# Tuning a nanobody against a DUF1659 protein

The target, a DUF1659 domain-containing protein from Eubacteriales: MPVVASAKDTVMVVTYQIGLTAQGSPKLSQHSFPNVKSTSSDQDVYDVAAALYGLQDYPLISVRRDNRVDLTQ

The starting nanobody: QWQLVESGGGLVQAGGSLRLSCTASGFTVSSNPMGWYRQTAGNEREWVAWILTDGWTLYADSVKGRFTISRDNAKNTVYLQMNSLKPEDTAVYYCAALLKGEGEPSASLYWGQGTPVTVSS

Computed backbone of the complex, before any changes:
């Protein structure tokens, strides 16, 4: 039987800067948002992530999209 | 030209429910990410919920399980159903949209006028 891929979870992971470490490097924090639809566009995901942190004056470092897929027969 | 008009705020007892509405003009709610923010006195506005163009929703941890964002595309309206309300939910609630103007490199955040919600203990 042929293998079928089915999308499961997509997670949006936002990394932002909250200050400096004791050594003077950027101190980073992350927040994960589960259950992103696999059909959500990368542009919408990025724009919402930027809006979530834009009012809090925390520099946005990165937005990552983690797609999970099940392979079954 | 773009306009967001919130309504439905008011006074409600703790444990009660309230539904906020946001009617958009100048753009369609189905084609743009829509959201809700709230602001208490002396604090920054904080996000509450977002709904993306494909219908994906996300919520702040403080409201998960109690608040639901939805939309009615025929009415060009976004809703926030607020259940199990607590006194700490007292705030001015703002409808938000991410809109990209012609020639702009990225979307900008636009707001309505706000609708006050008071939850009494």
């Amino acid at each position: 039987m042929p293998v079928v891929a089915s999308a499961k979870d997509t997670v949006m992971v936002v990394t932002y800067q909250i200050g400096l470490t004791a050594q003077g490097s950027p101190k980073l924090s992350q927040h994960s948002f589960p259950n992103v639809k696999s059909t959500s566009s990368d542009q919408d995901v990025y724009d919402v992530a930027a809006a979530l942190y834009g009012l809090q004056d925390y520099p946005l470092i990165s937005v990552r999209r983690d797609n999970r897929v099940d392979l079954t027969q | 030209q773009w306009q967001l008009v919130e309504s439905g705020g008011g006074l409600v007892q703790a444990g009660g429910s309230l539904r906020l509405s946001c009617t958009a003009s100048g753009f369609t709610v189905s084609s743009n990410p829509m959201g809700w923010y709230r602001q208490t006195a002396g604090n920054e506005r904080e996000w509450v919920a977002w709904i993306l163009t494909d219908g994906w929703t996300l919520y702040a941890d403080s409201v998960k399980g109690r608040f639901t964002i939805s939309r009615d595309n025929a009415k060009n309206t976004v809703y926030l159903q607020m259940n199990s309300l607590k006194p700490e939910d007292t705030a001015v609630y703002y409808c938000a949209a991410l809109l990209k103007g012609e020639g702009e490199p990225s979307a900008s955040l636009y707001w309505g006028q706000g609708t006050p919600v008071t939850v009494s203990s």

The target site combines a helical stretch from Q43 to Q56, strand residues M12 and F33, and loop residues V36, K37, T39 and S40. Numbering is sequential along each chain and follows no antibody scheme.

Every structure and binding verdict here comes from computation rather than experiment. Each variant mutates the template, meaning the best binder so far, and is compared with it.

## 1. T57A/S106G/A107P

The starting binder has no reliable pose, so the contacts of T57 in CDR2 and S106 and A107 in CDR3 are unknown. Does this variant weaken or strengthen association?

Prediction: Neither, appreciably, and the template stays. P107 rests against target D47, while A57 and G106 find no steady partner.

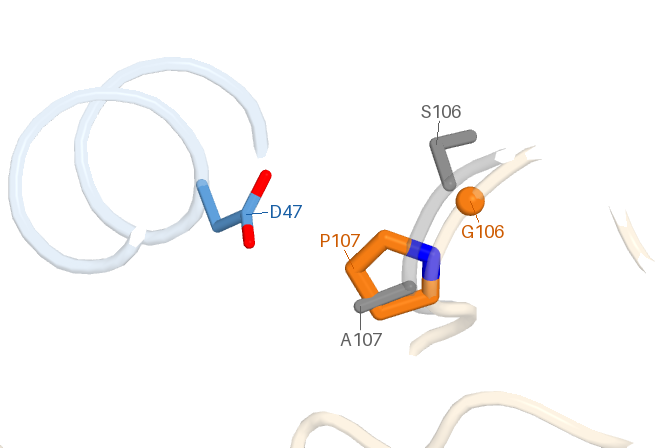
A107P and S106G near target D47, with old side chains gray, new ones orange and target residues blue. Dashes in these pictures mark polar contacts in a single prediction; the description keeps to bonds found in a majority of the models.

## 2. W56I

Binder W56, in CDR2, likewise has no known contacts. Does isoleucine give the target a stronger partner?

Prediction: No, a weaker one. The pose remains uncertain, so contacts cannot explain the loss.

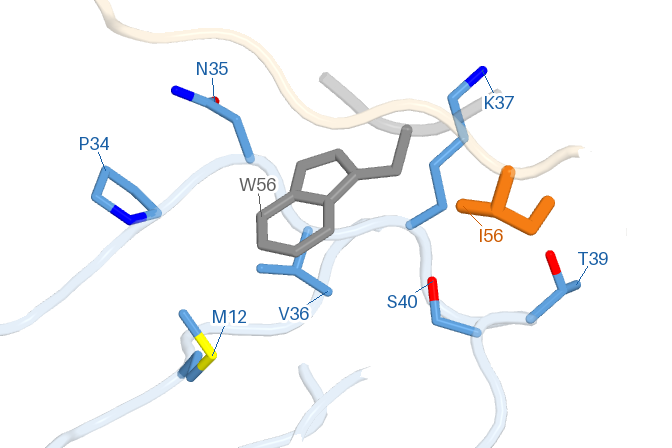
W56I beside target M12, N35, V36 and K37.

## 3. K100R

This CDR3 mutation keeps the positive charge of a lysine whose partners are unknown. Does affinity improve?

Prediction: Yes, it improves, and this becomes the template. R100 lies against target Q43 and forms a salt bridge with D47. Since lysine is also positive, arginine's reach and forked guanidinium group probably make the difference.

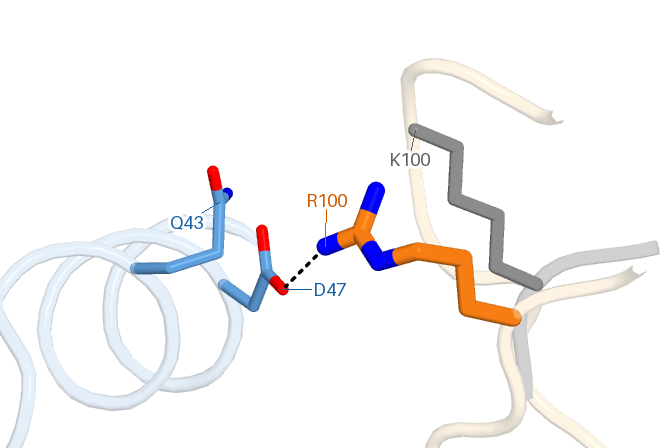
K100R with target Q43 and D47.

## 4. W56N/L58K/R100Y

W56 touches target M12, F33 and N35 through K37, hydrogen-bonding to the N35 backbone. L58, also in CDR2, meets target F33, V48 and L52, while R100 pairs with D47. Does replacing all three weaken or strengthen association?

Prediction: It weakens greatly, and no dependable pose remains. Losing the salt bridge or putting lysine on a hydrophobic patch could be responsible, but the mutations cannot be separated.

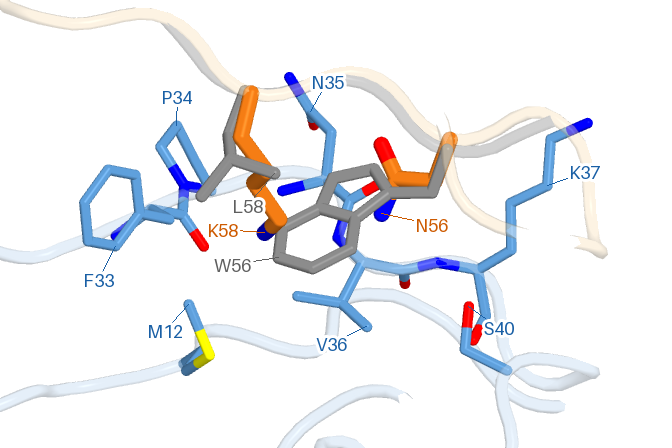
W56N and L58K overlaid on the template's pose, near target M12, F33 and V36.

## 5. G55D/W56S/A107P

G55 in CDR2 grazes target K37, W56 spreads across the target's strand and loop residues, and A107 just reaches target D47. Is this variant a stronger partner?

Prediction: Yes, a far stronger one, and all three mutations carry forward. D55 still only brushes target K37, S56 touches V36 and hydrogen-bonds to the K37 backbone, and P107 sits against D47.

Elsewhere, the backbones of binder R45 and T53 gain hydrogen bonds to target Q56 and D44, although binder D54 loses one to S40. A smaller residue at 56 may let the binder settle differently, but this variant alone cannot assign credit.

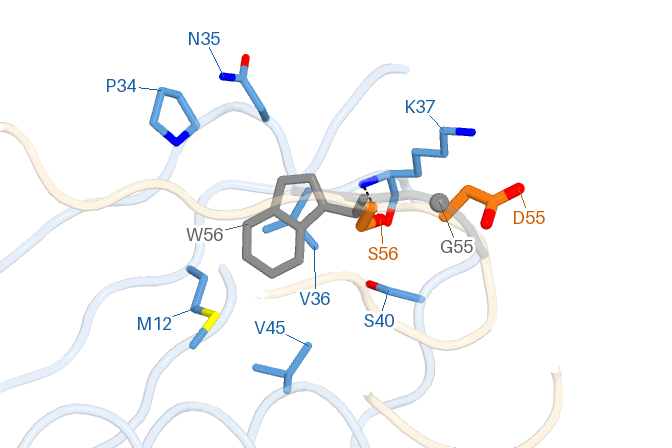
W56S and G55D with target V36, K37 and S40.

## 6. S56Y/L58I

S56 holds the target loop at V36 and K37, and L58 now touches target M12 and F33. Do these mutations improve affinity?

Prediction: No, it drops sharply. Y56 hydrogen-bonds to the target backbone at F33 and P34 instead of K37, and I58 adds contact with target L52. The bulky ring may shift CDR2 unfavorably despite these new contacts, though neither mutation is isolated.

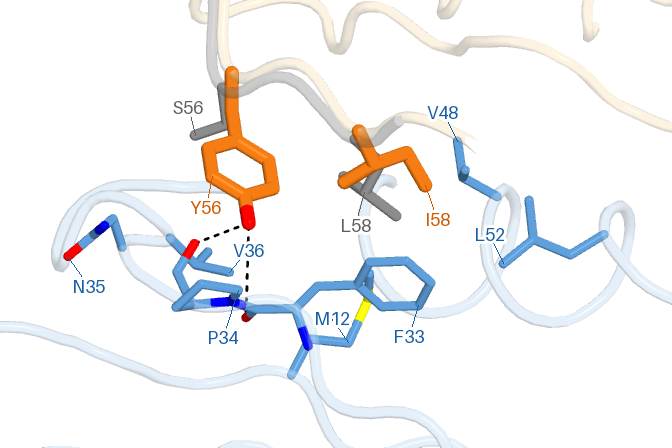
S56Y and L58I with target M12, F33, P34 and L52.

## 7. R100N

R100 makes its salt bridge with target D47. Does asparagine weaken or strengthen association?

Prediction: It weakens it greatly. N100 has no stable contact, and new hydrogen bonds from binder D54 and S56 to target S40 do not compensate. A short, neutral amide apparently cannot replace the charge pair.

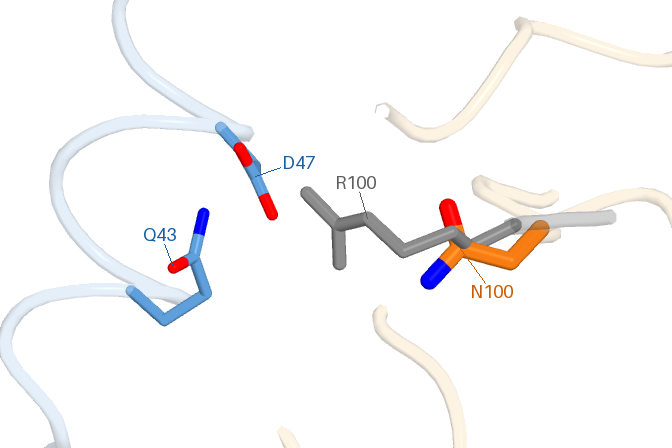
R100N with target Q43 and D47.

## 8. S56I

S56 touches target V36 and hydrogen-bonds to the K37 backbone. Does isoleucine make a stronger partner?

Prediction: No, a far weaker one, which cannot be placed reliably. Isoleucine has no hydroxyl for that bond, and its branched side chain may crowd the loop.

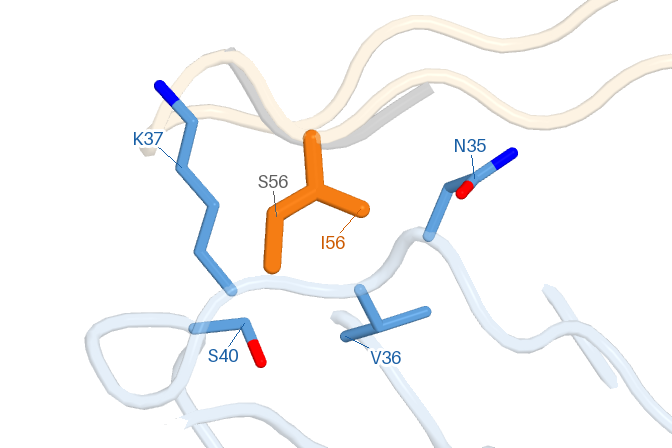
S56I overlaid on the template's pose, beside target V36 and K37.

## 9. D55E/L58I

D55 skims target K37, while L58 rests on target M12 and F33. Do these conservative mutations improve affinity?

Prediction: Yes, it improves, and both enter the template. E55 remains at the fringe of target K37, while I58 keeps F33 and trades M12 for target L52. Isoleucine may fit this hydrophobic patch better, although glutamate could also contribute.

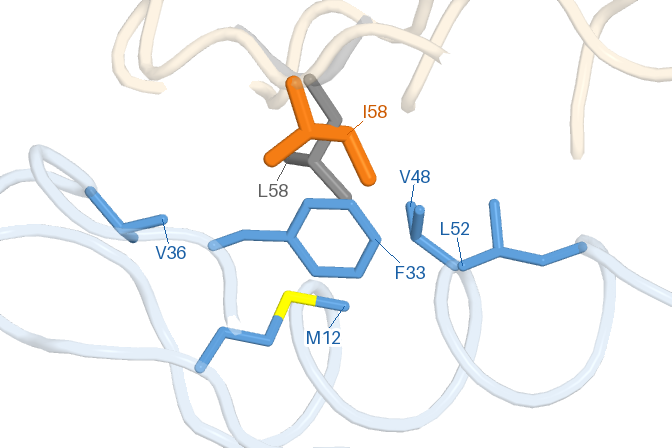
L58I among target M12, F33, V48 and L52.

## 10. D54H/S56I

D54 in CDR2 hydrogen-bonds to target T39 and the S40 backbone, and S56 to the K37 backbone. Does replacing both weaken or strengthen association?

Prediction: It weakens greatly, leaving the pose unresolved. S56I is already damaging alone in the previous template, so histidine's share is unclear.

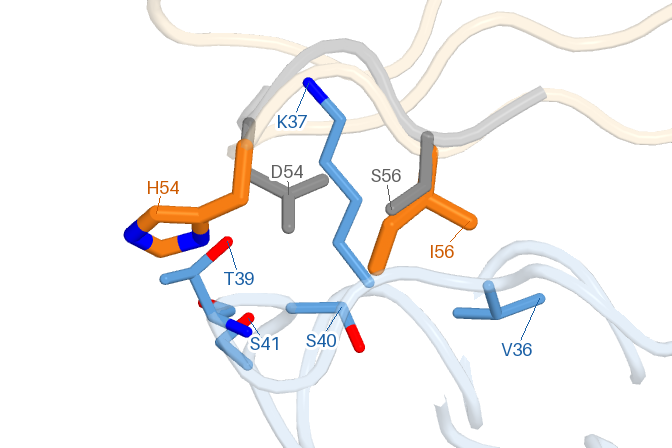
D54H and S56I overlaid on the template's pose, near target K37, T39 and S40.

## 11. S56W

This mutation restores the original tryptophan where serine meets target V36 and K37. Does the target get a stronger partner?

Prediction: No, a much weaker one. W56 regains target M12, F33 and N35, but the backbone hydrogen bonds from binder R45 and T53 disappear, as does the contact of binder W47 with target Y53. The large ring seems to gain local contact at the expense of the wider fit, which supports a role for serine in variant 5.

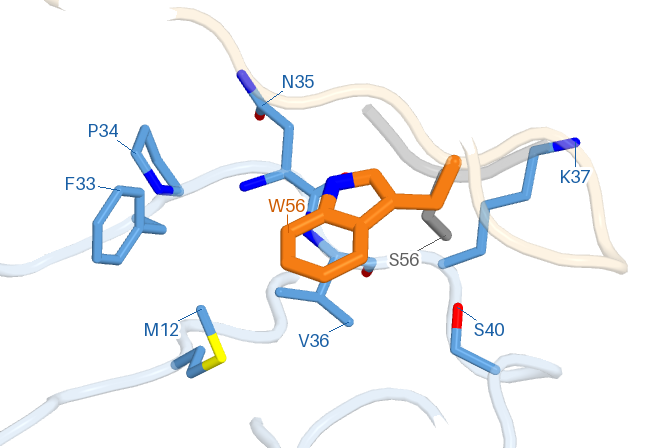
S56W with target M12, F33, N35 and V36.

## 12. W50D/L52I/D54W

In CDR2, W50 touches target V48, binder L52 touches target D44 and V48, and D54 holds target T39 and S40. Does changing all three improve affinity?

Prediction: No, it falls steeply, with no trustworthy pose. Plausible causes include a charge beside hydrophobic V48 and the loss of aspartate's hydrogen bonds.

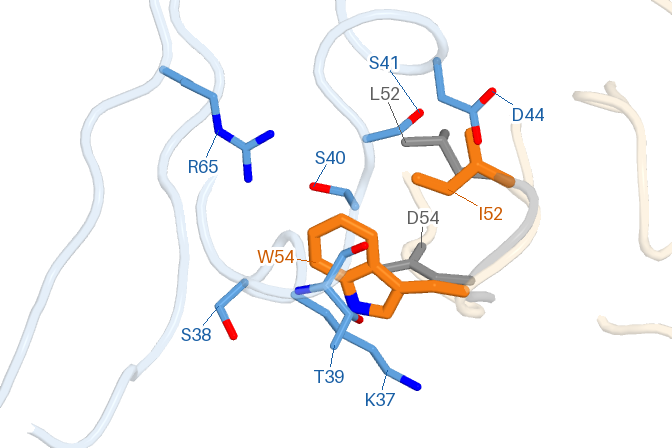
D54W and L52I overlaid on the template's pose, near target T39, S40 and D44.

## 13. T53G/D54H

T53 in CDR2 hydrogen-bonds to target D44 through both backbone and side chain, while D54 bonds to target T39 and S40. Does this variant weaken or strengthen association?

Prediction: It weakens it. G53 keeps only the backbone bond, and H54 touches T39 and S40 without hydrogen-bonding. The missing side-chain bonds probably account for the decline.

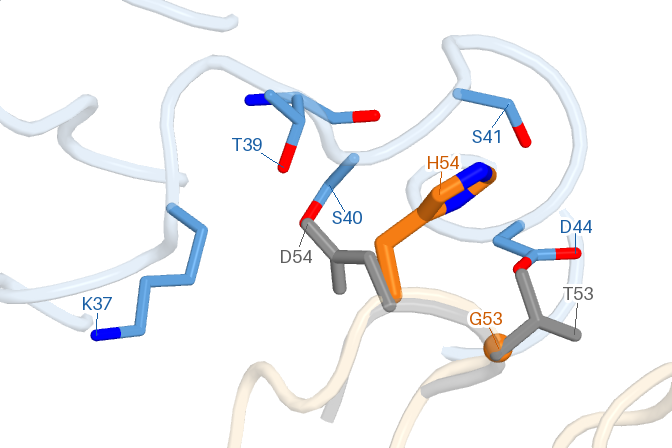
D54H and T53G with target T39, S40 and D44.

## 14. L98V

L98 in CDR3 nestles against target D47, V48 and A51. Does valine, one carbon smaller, make a stronger partner?

Prediction: No, a far weaker one. V98 reaches only D47, and binder R45 and W47 lose their links to target Q56 and Y53. Leucine's length appears to help seat the binder along the helix.

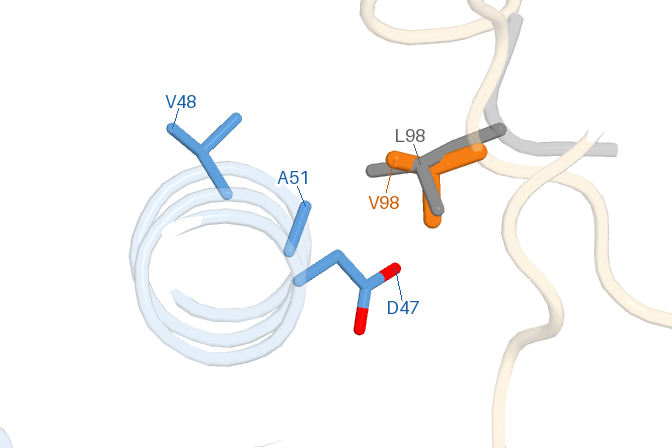
L98V with target D47, V48 and A51.

## 15. S56Y/I58Y/R100G

S56 meets target V36 and K37, I58 lies on target F33 and L52, and R100 pairs with target D47. Do these mutations improve affinity?

Prediction: No, it drops heavily, and the pose becomes uncertain. Glycine cannot form the salt bridge, and two tyrosines may overcrowd CDR2.

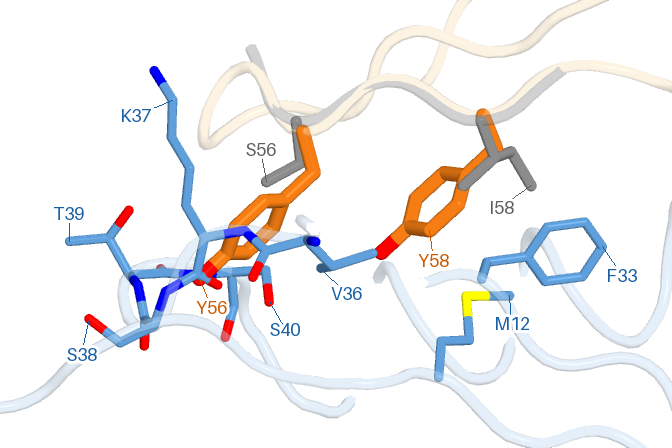
I58Y and S56Y overlaid on the template's pose, near target M12, F33 and V36.

## 16. D54I/S56D/R100N

D54 and S56 hydrogen-bond to the target loop, and R100 engages target D47. Does this variant weaken or strengthen association?

Prediction: It weakens it greatly, and no convincing pose emerges. R100N is costly alone in an earlier template, and disturbing the loop's hydrogen bonds may add to the damage.

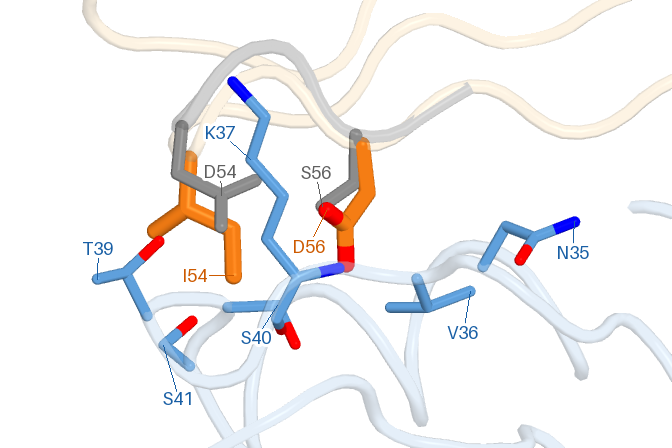
D54I and S56D overlaid on the template's pose, near target K37, T39 and S40.

## What this target wants

The best design is variant 9, which carries G55E/W56S/L58I/K100R/A107P relative to the start and is predicted to bind far better, with a confidently modelled interface.

Its sequence: QWQLVESGGGLVQAGGSLRLSCTASGFTVSSNPMGWYRQTAGNEREWVAWILTDESTIYADSVKGRFTISRDNAKNTVYLQMNSLKPEDTAVYYCAALLRGEGEPSPSLYWGQGTPVTVSS

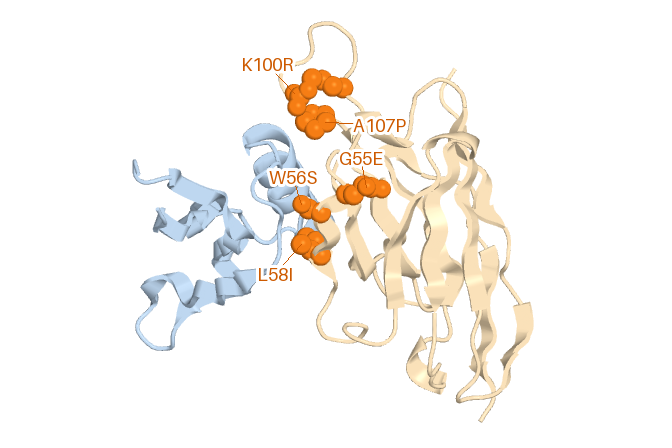
The final complex, with the target pale blue, the binder pale orange and side chains that differ from the start as orange spheres.

Along the target helix, the predictions favor hydrophobic packing flanked by polar anchors. Binder L98, W50, L52 and P33 surround target V48, while I58 and framework W47 cover target F33 and L52. Framework Y37 and W111 meet target L55. The anchors are arginine at binder position 100, paired with target D47, and threonine at 53, hydrogen-bonded to target D44.

At the target loop, the predictions favor small hydrogen-bonding side chains: serine at binder position 56 and, on less direct evidence, aspartate at 54. Binder E55, I58 and P107 belong to the best design, but none is tested alone.

The predictions disfavor bulky or branched residues at binder position 56, a shorter side chain at 98 and the loss of arginine at 100. They also warn against gaining contacts at one residue while loosening the rest of the interface.